The starting design is a 120-residue nanobody (VHH) directed at a bacterial protein containing the C-terminal domain of the flagellar motor switch protein FliG.

Target sequence: MMFTFDDIARLTDREIQLILREVDTKDLATALKGAQPEMQDRIFSNVSERVSTMIKEEMEFSGPVRLSDVEEVQLRIVQTVRQLEEAGQITVVRGETQDVFV

Starting nanobody: QVQLQESGGGLVQAGGSLRLSCAASGSISSIFEIGWYRQAPGKEREQVAGIVRNFGTYYADSVKGRFTISRDNDTVYLQMNSLKPEDTAVYYCAAWRDPGTRSPSEVDYWGQGTQVTVSS

Structure prediction before any mutation:
Amino acid sequence: MMFTFDDIARLTDREIQLILREVDTKDLATALKGAQPEMQDRIFSNVSERVSTMIKEEMEFSGPVRLSDVEEVQLRIVQTVRQLEEAGQITVVRGETQDVFV
Amino acid sequence: QVQLQESGGGLVQAGGSLRLSCAASGSISSIFEIGWYRQAPGKEREQVAGIVRNFGTYYADSVKGRFTISRDNDTVYLQMNSLKPEDTAVYYCAAWRDPGTRSPSEVDYWGQGTQVTVSS
Repeated sequence: MMFTFDDIARLTDREIQLILREVDTKDLATALKGAQPEMQDRIFSNVSERVSTMIKEEMEFSGPVRLSDVEEVQLRIVQTVRQLEEAGQITVVRGETQDVFV
Repeated sequence: QVQLQESGGGLVQAGGSLRLSCAASGSISSIFEIGWYRQAPGKEREQVAGIVRNFGTYYADSVKGRFTISRDNDTVYLQMNSLKPEDTAVYYCAAWRDPGTRSPSEVDYWGQGTQVTVSS
């Protein structure tokens, strides 16, 4: 089963925060324009009000974006997730069960 | 470990200017946000300005247009113009690693503080 940008919502708060350290405002704002509401809620619940405001202002400032640009950015962020997984910093569950690697 | 050292505080008349400095050392690549809090007598610490990794700068509404935060390598500056008596406070450099920090109790690193006094 392929891991998508919206699947980030299933990670722990700590894992989401590790991802957020590596993503800039412009990329995150672009990616969120194409994200499910659940995914948006998970991101905004893992940032301070200051950072949330910065992201929302960037989303408004940048205006309409192409769907292909959103998808390209989302794939780039997913690659960041894979890099963190390879480094052992996050655990991505693939399949029907949600276990934590030990 | 990150160490923070403030300088530049002092006494100034209303309408004047001061520039605060915060020298950071240690594991500074781990910092997500670095900036300034202040605490006036009888009040809680409040965030004044910050530089957020990959996201930009933040200013409290009470200081927008008057204060400017900047960074040069390991030193963060707060340029404070058009100072008012209500800006009188101890100013603290603060840093943290996590995007979700929501209160002063969650700050990872504090400086010692520098007094700013603005006389009328």

Every structure and every shift in binding described here is a computed prediction, and none has been checked by measurement. Residues are numbered sequentially along each chain, not by an antibody scheme.

The nanobody sits on a largely helical surface. In CDR1, S30 and F32 meet target R21, while E33 forms a salt bridge with target R50. In CDR2, R53 pairs with target E22, N54 hydrogen-bonds to the target backbone, and F55 rests against target T25, L28, V51 and I55. CDR3 runs past target R14, Q17, L20 and R21 and reaches the stretch from S45 to S48.

Each candidate makes one change to the baseline, meaning the best nanobody so far.

## Candidate 1: R97Y

Q: R97, in CDR3, hydrogen-bonds to target R21 through its backbone. Is R97Y predicted to bind better or worse than the baseline?

A: Neither; predicted binding is about the same. Y97 keeps the backbone bond and adds nothing, which suggests that the side chain matters little in this setting. The baseline stays.

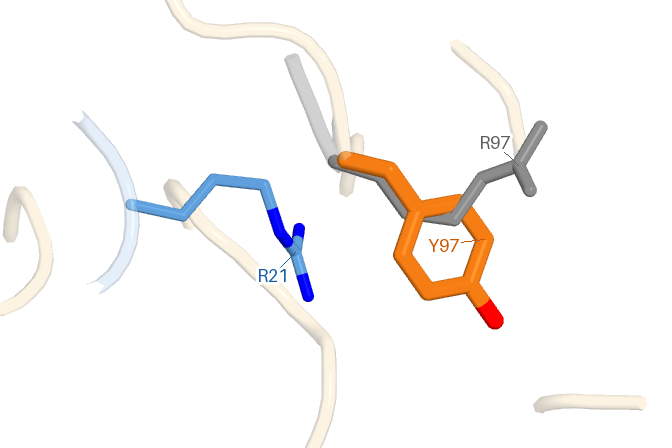
R97Y beside target R21, with the old side chain in gray, the new one in orange and target residues in blue. Only one of the repeated predictions is pictured each time, with dashes for its possible hydrogen bonds; the description keeps to bonds found in a majority of the models.

## Candidate 2: D98W

Q: D98, in CDR3, forms a salt bridge with target R14. Would ordering D98W give a better binder?

A: Yes, a better one is predicted. W98 lies against target R14, Q17, L18 and R21. The backbone of binder G100 gains a hydrogen bond to target Q17, and around target R50, binder E33 gains packing while binder Q47 loses a hydrogen bond. A broad ring covering leucine and the nonpolar stems of long polar side chains is probably worth more than the exposed salt bridge. D98W joins the baseline.

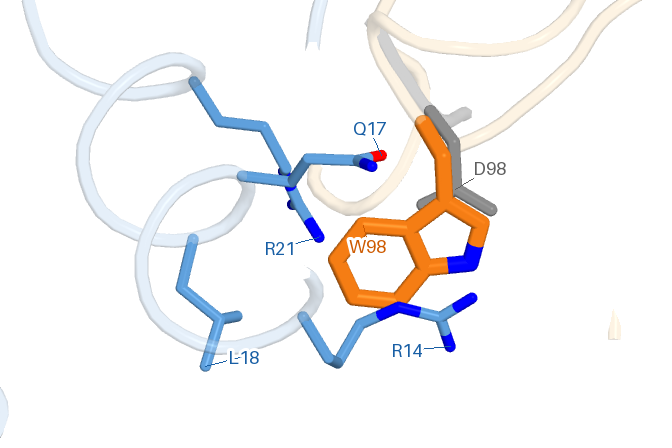
D98W with target R14, Q17, L18 and R21.

## Candidate 3: R102Y

Q: R102, in CDR3, hydrogen-bonds to the backbone of target V47. Could R102Y strengthen binding?

A: No, it is predicted to weaken it. Y102 finds no lasting contact with the target. Arginine is long, flexible and good at donating hydrogen bonds to backbone carbonyls, and the stiffer tyrosine apparently cannot take its place. R102 stays.

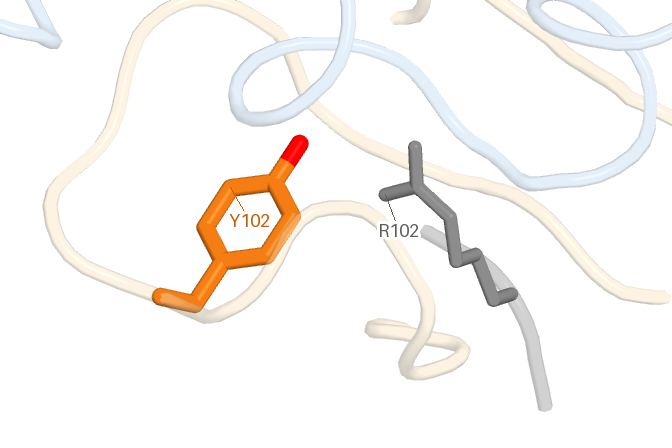
R102Y, with the old binder laid onto the new pose and no target residue near enough to draw.

## Candidate 4: R97Y

Q: With W98 now next door, R97 only grazes target R21. Would one expect R97Y to bind less well than this baseline?

A: No, better binding is expected. Y97 packs against target L18 and R21 and hydrogen-bonds to R21 through both backbone and side chain. W98 gives up its packing on R21, while binder N54 gains a hydrogen bond to that residue's backbone and binder Q47 regains one to target R50.

The same change was neutral beside D98, so its value depends on its neighbor. Perhaps W98 seats the loop where the tyrosine can reach the helix. R97Y is carried forward.

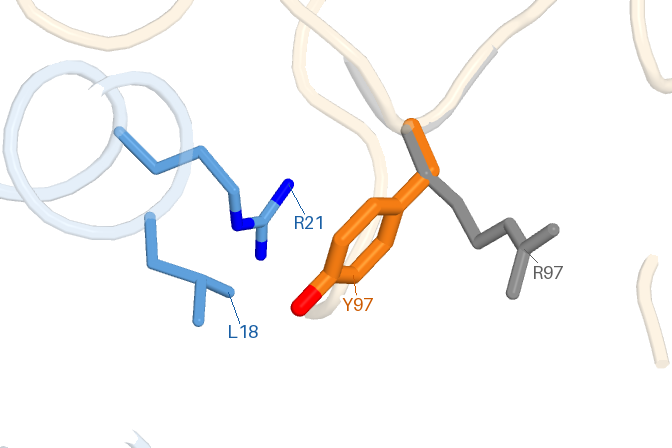
R97Y with target L18 and R21.

## Candidate 5: F32P

Q: F32, in CDR1, rests against target R21. Does F32P bind better or worse than the baseline?

A: Far worse, by prediction. The candidate cannot be placed reliably on the target, so its contacts are unknown. Proline removes the aromatic ring and constrains the backbone, and either effect could be responsible. F32 is kept.

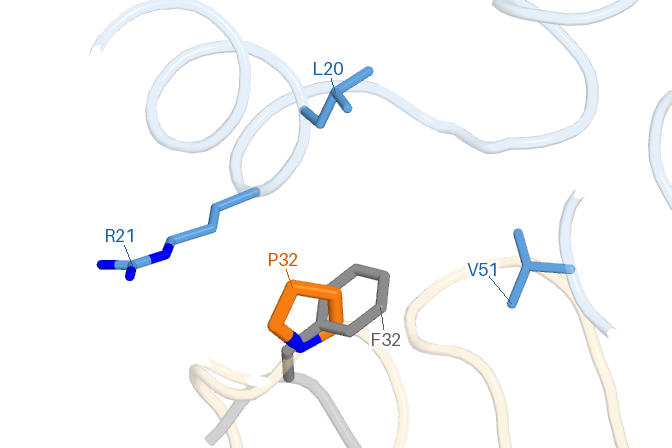
F32P with target L20, R21 and V51.

## Candidate 6: Y58H

Q: Y58, in CDR2, packs against target R50. Would Y58H be a better binder to order?

A: Yes, the prediction favors it. H58 still lies against R50, now hydrogen-bonds to it, and also touches target M54. Binder E33 loses its salt bridge to R50, and binder Q47 trades its side-chain hydrogen bond and packing there for a backbone hydrogen bond. The smaller ring, which can accept a hydrogen bond from arginine, may fit well enough to outweigh those losses. The baseline now carries D98W, R97Y and Y58H.

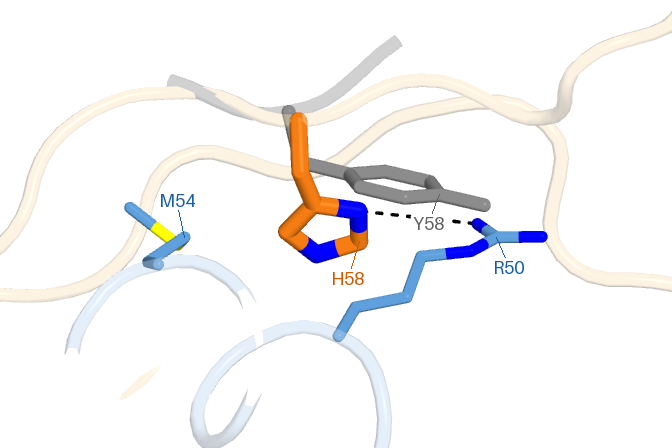
Y58H with target R50 and M54.

## Candidate 7: W98L

Q: W98 covers target R14, Q17 and L18. Could W98L boost binding?

A: No, predicted binding falls sharply. L98 touches Q17 and L18 but no longer R14. Binder Y97 loses its packing on target L18, P99 its packing on target R21, and F55 a backbone hydrogen bond to target T25. Being hydrophobic seems insufficient here: the breadth of tryptophan probably both covers the helix and supports the surrounding contacts. W98 stays.

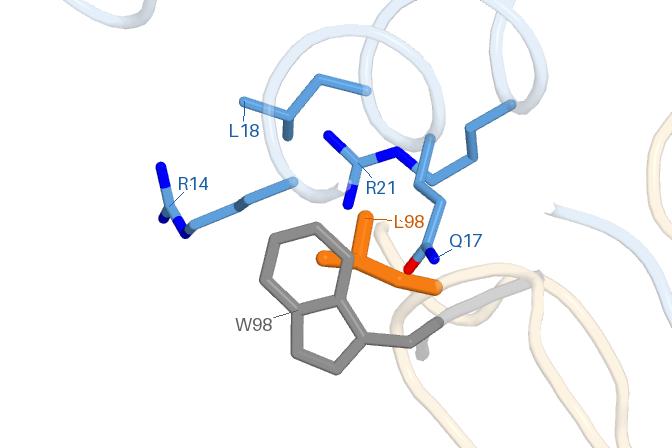
W98L with target R14, Q17, L18 and R21.

## Candidate 8: T57L

Q: T57, in CDR2, only brushes target M54. Should one anticipate weaker binding from T57L?

A: Yes, weaker binding is predicted. L57 makes no more of M54 than threonine does. Elsewhere, binder F32 gains packing on target V51, E33 recovers its salt bridge to target R50, and binder Q47 switches back to a side-chain bond with R50. These contacts do not explain the drop. The baseline is unchanged.

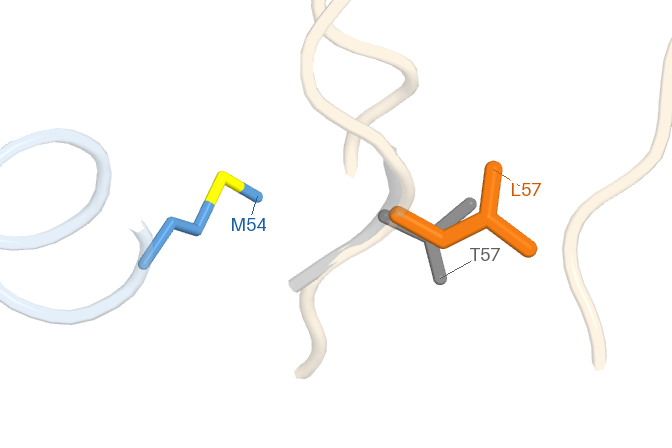
T57L with target M54.

## Candidate 9: G56K

Q: G56, in CDR2, makes only slight contact with target M54. Is G56K better or worse than the baseline?

A: It is predicted to be much worse, and no trustworthy bound arrangement emerges. Glycine may permit a tight turn next to binder F55, or there may be no room for a lysine side chain. G56 remains.

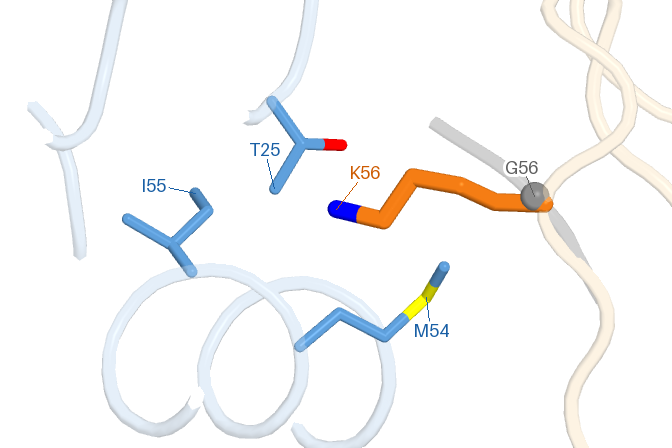
G56K laid onto the earlier design's pose, with target T25, M54 and I55.

## Candidate 10: P99Y

Q: P99, in CDR3, nestles against target Q17, L20 and R21 and forms a backbone-to-backbone hydrogen bond with target S48. Would ordering P99Y give a better binder?

A: No, a far worse one is predicted, with no dependable placement on the target. Proline probably fills a snug space while holding the loop in shape, and a bulky tyrosine may manage neither. P99 is retained.

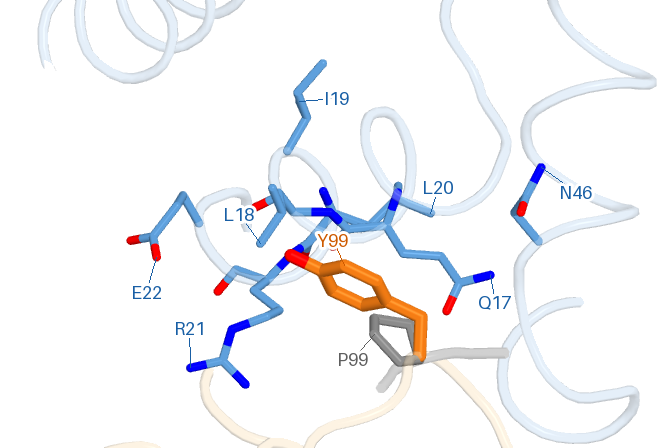
P99Y laid onto the earlier design's pose, with target Q17 through E22 and N46.

## Candidate 11: R102I

Q: In the present baseline, R102 hydrogen-bonds to the backbone of target S45 and V47 and leans on target S48. Could R102I improve binding?

A: No, a large loss is predicted. Like tyrosine earlier, I102 holds no stable contact with the target. Isoleucine is short and its side chain cannot hydrogen-bond, so both results suggest that this position relies on arginine's reach and its donor groups. R102 stays.

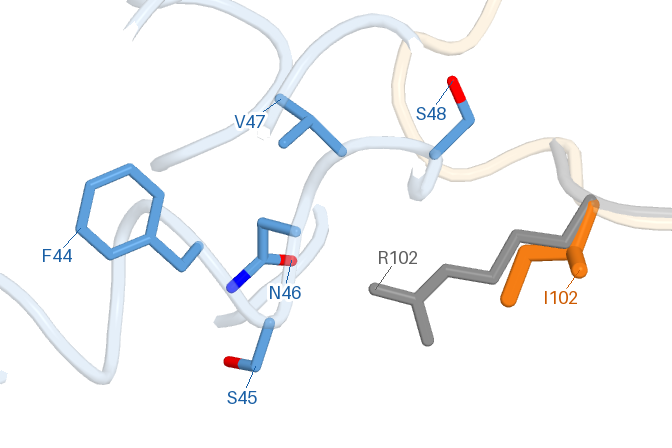
R102I with target F44, S45, N46, V47 and S48.

## Candidate 12: P99N

Q: P99 sits against target Q17, L20 and R21, its backbone bonded to target S48. Would one expect P99N to bind less well than the baseline?

A: Yes, far weaker binding is expected, and the pose is again uncertain. Asparagine is much smaller than tyrosine, so bulk alone is unlikely to explain both results. What both lack is proline's compact, nonpolar ring and its restraint on the backbone. P99 stays.

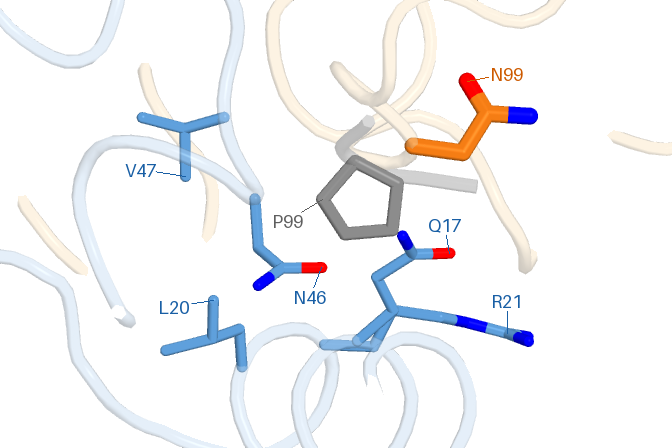
P99N with target Q17, L20, R21, N46 and V47.

## Candidate 13: W98N

Q: W98 lies across target R14, Q17 and L18. Does W98N bind better or worse than the baseline?

A: Much worse, according to the prediction. N98 merely skims R14 and Q17, and binder G100 loses its backbone hydrogen bonds to target Q17 and N46. Aspartate, leucine and asparagine all trail tryptophan here, pointing to a need for a large, flat surface. W98 is kept.

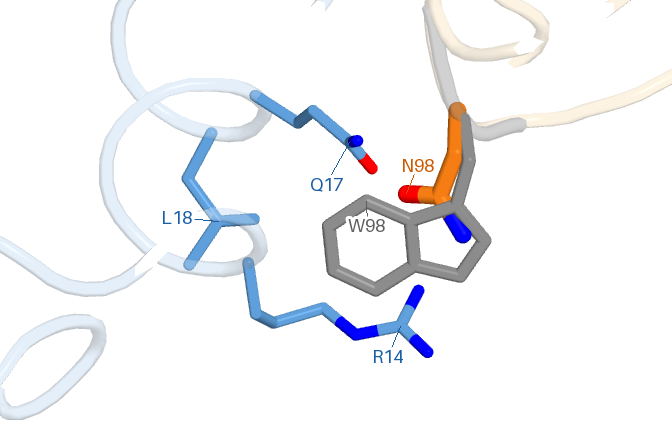
W98N with target R14, Q17 and L18.

## Candidate 14: G100Y

Q: G100, in CDR3, uses its backbone to hydrogen-bond to target Q17 and to the backbone of target N46. Would G100Y be a better binder to order?

A: No, it is predicted to be far worse. Y100 packs against target N46, V47 and S48, but the glycine's hydrogen bonds are gone, as is the bond from binder R102 to target V47. Contacts also shift around target R50 and V51, including a restored salt bridge from binder E33. The ring likely displaces a closely fitted loop, costing more than the added packing returns. G100 stays.

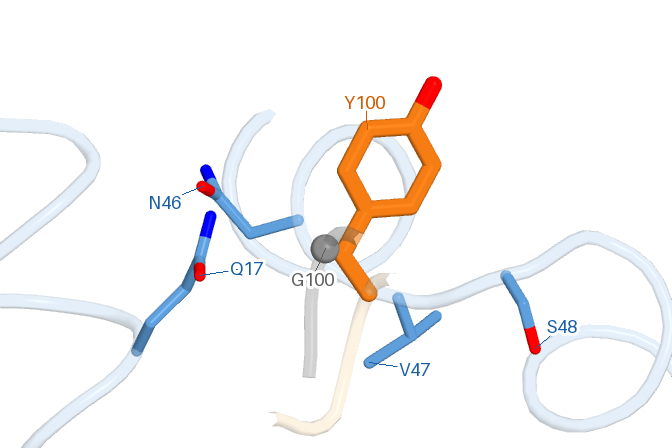
G100Y with target Q17, N46, V47 and S48.

## Candidate 15: Y59R

Q: Y59, in CDR2, has only glancing contact with target R50. Could Y59R boost binding?

A: No, predicted binding stays about level. R59 is just as marginal, and the only contact lost is the packing of binder R102 on target S48. The position seems too peripheral for this change to matter. The baseline keeps Y59.

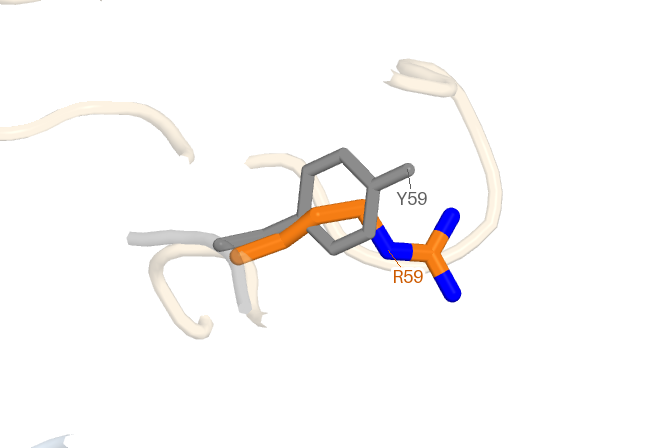
Y59R, with no target residue near enough to draw.

## Candidate 16: I31Y

Q: I31, in CDR1, just grazes target R21. Should one anticipate weaker binding from I31Y?

A: Yes, a drop is predicted. Y31 engages R21 no better. Binder F32 gains packing on target V51, but Y97 loses its packing on target L18. The larger ring may disturb the neighboring CDR3, though the contacts leave the cause uncertain. I31 stays.

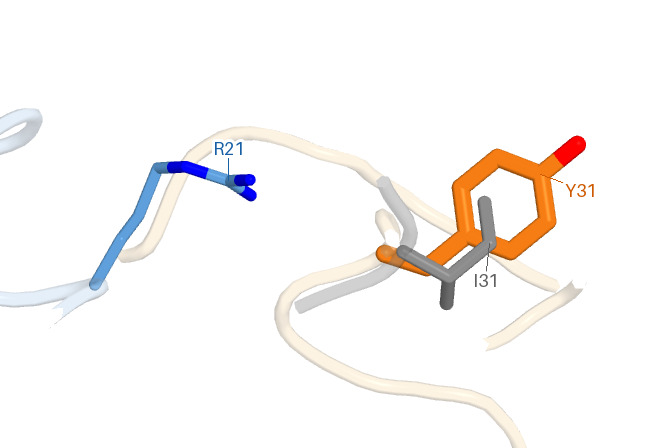
I31Y with target R21.

## The resulting design

The best design is candidate 6, which combines D98W, R97Y and Y58H. It is predicted to bind far better than the starting nanobody, and its interface is modelled with confidence.

Final nanobody: QVQLQESGGGLVQAGGSLRLSCAASGSISSIFEIGWYRQAPGKEREQVAGIVRNFGTHYADSVKGRFTISRDNDTVYLQMNSLKPEDTAVYYCAAWYWPGTRSPSEVDYWGQGTQVTVSS

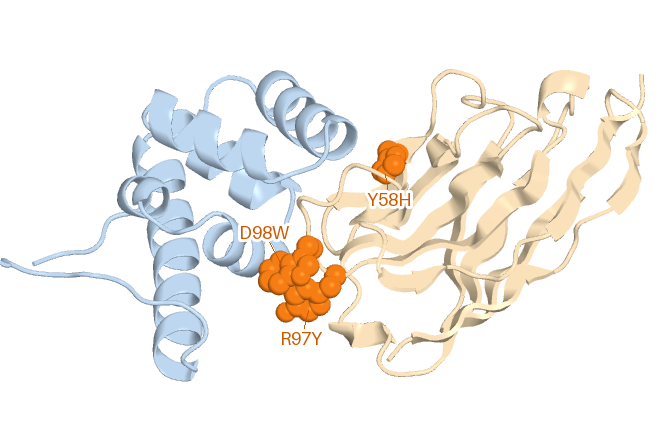
The whole final complex, with the target in pale blue, the binder in pale orange and the side chains that differ from the start as orange spheres.

## What the target wants

The predictions favor aromatic cover on the target helix bearing R14, Q17, L18 and R21. Binder position 98 does best with tryptophan, and tyrosine at 97 helps once that tryptophan is present. The rest of this CDR3 segment appears to need a precise fit: proline at 99, glycine at 100, and arginine at 102 to reach the backbone of target S45 and V47.

Beside target R50 and M54, the predictions prefer histidine at binder position 58, which both packs and hydrogen-bonds. They also favor keeping F32 against target R21 and glycine at 56. Binder S30, R53, N54 and F55 contact the target in both the starting and final models, but are never varied, so their preferences are unknown.

The predictions argue against shrinking W98, replacing P99 or R102, putting proline at 32, or adding large side chains at glycines 56 and 100. Larger residues at the marginal positions 31 and 57 also lower predicted binding, while arginine at 59 makes little difference. Salt bridges are not decisive in themselves: those from binder D98 and E33 are both lost in changes that improve predicted binding.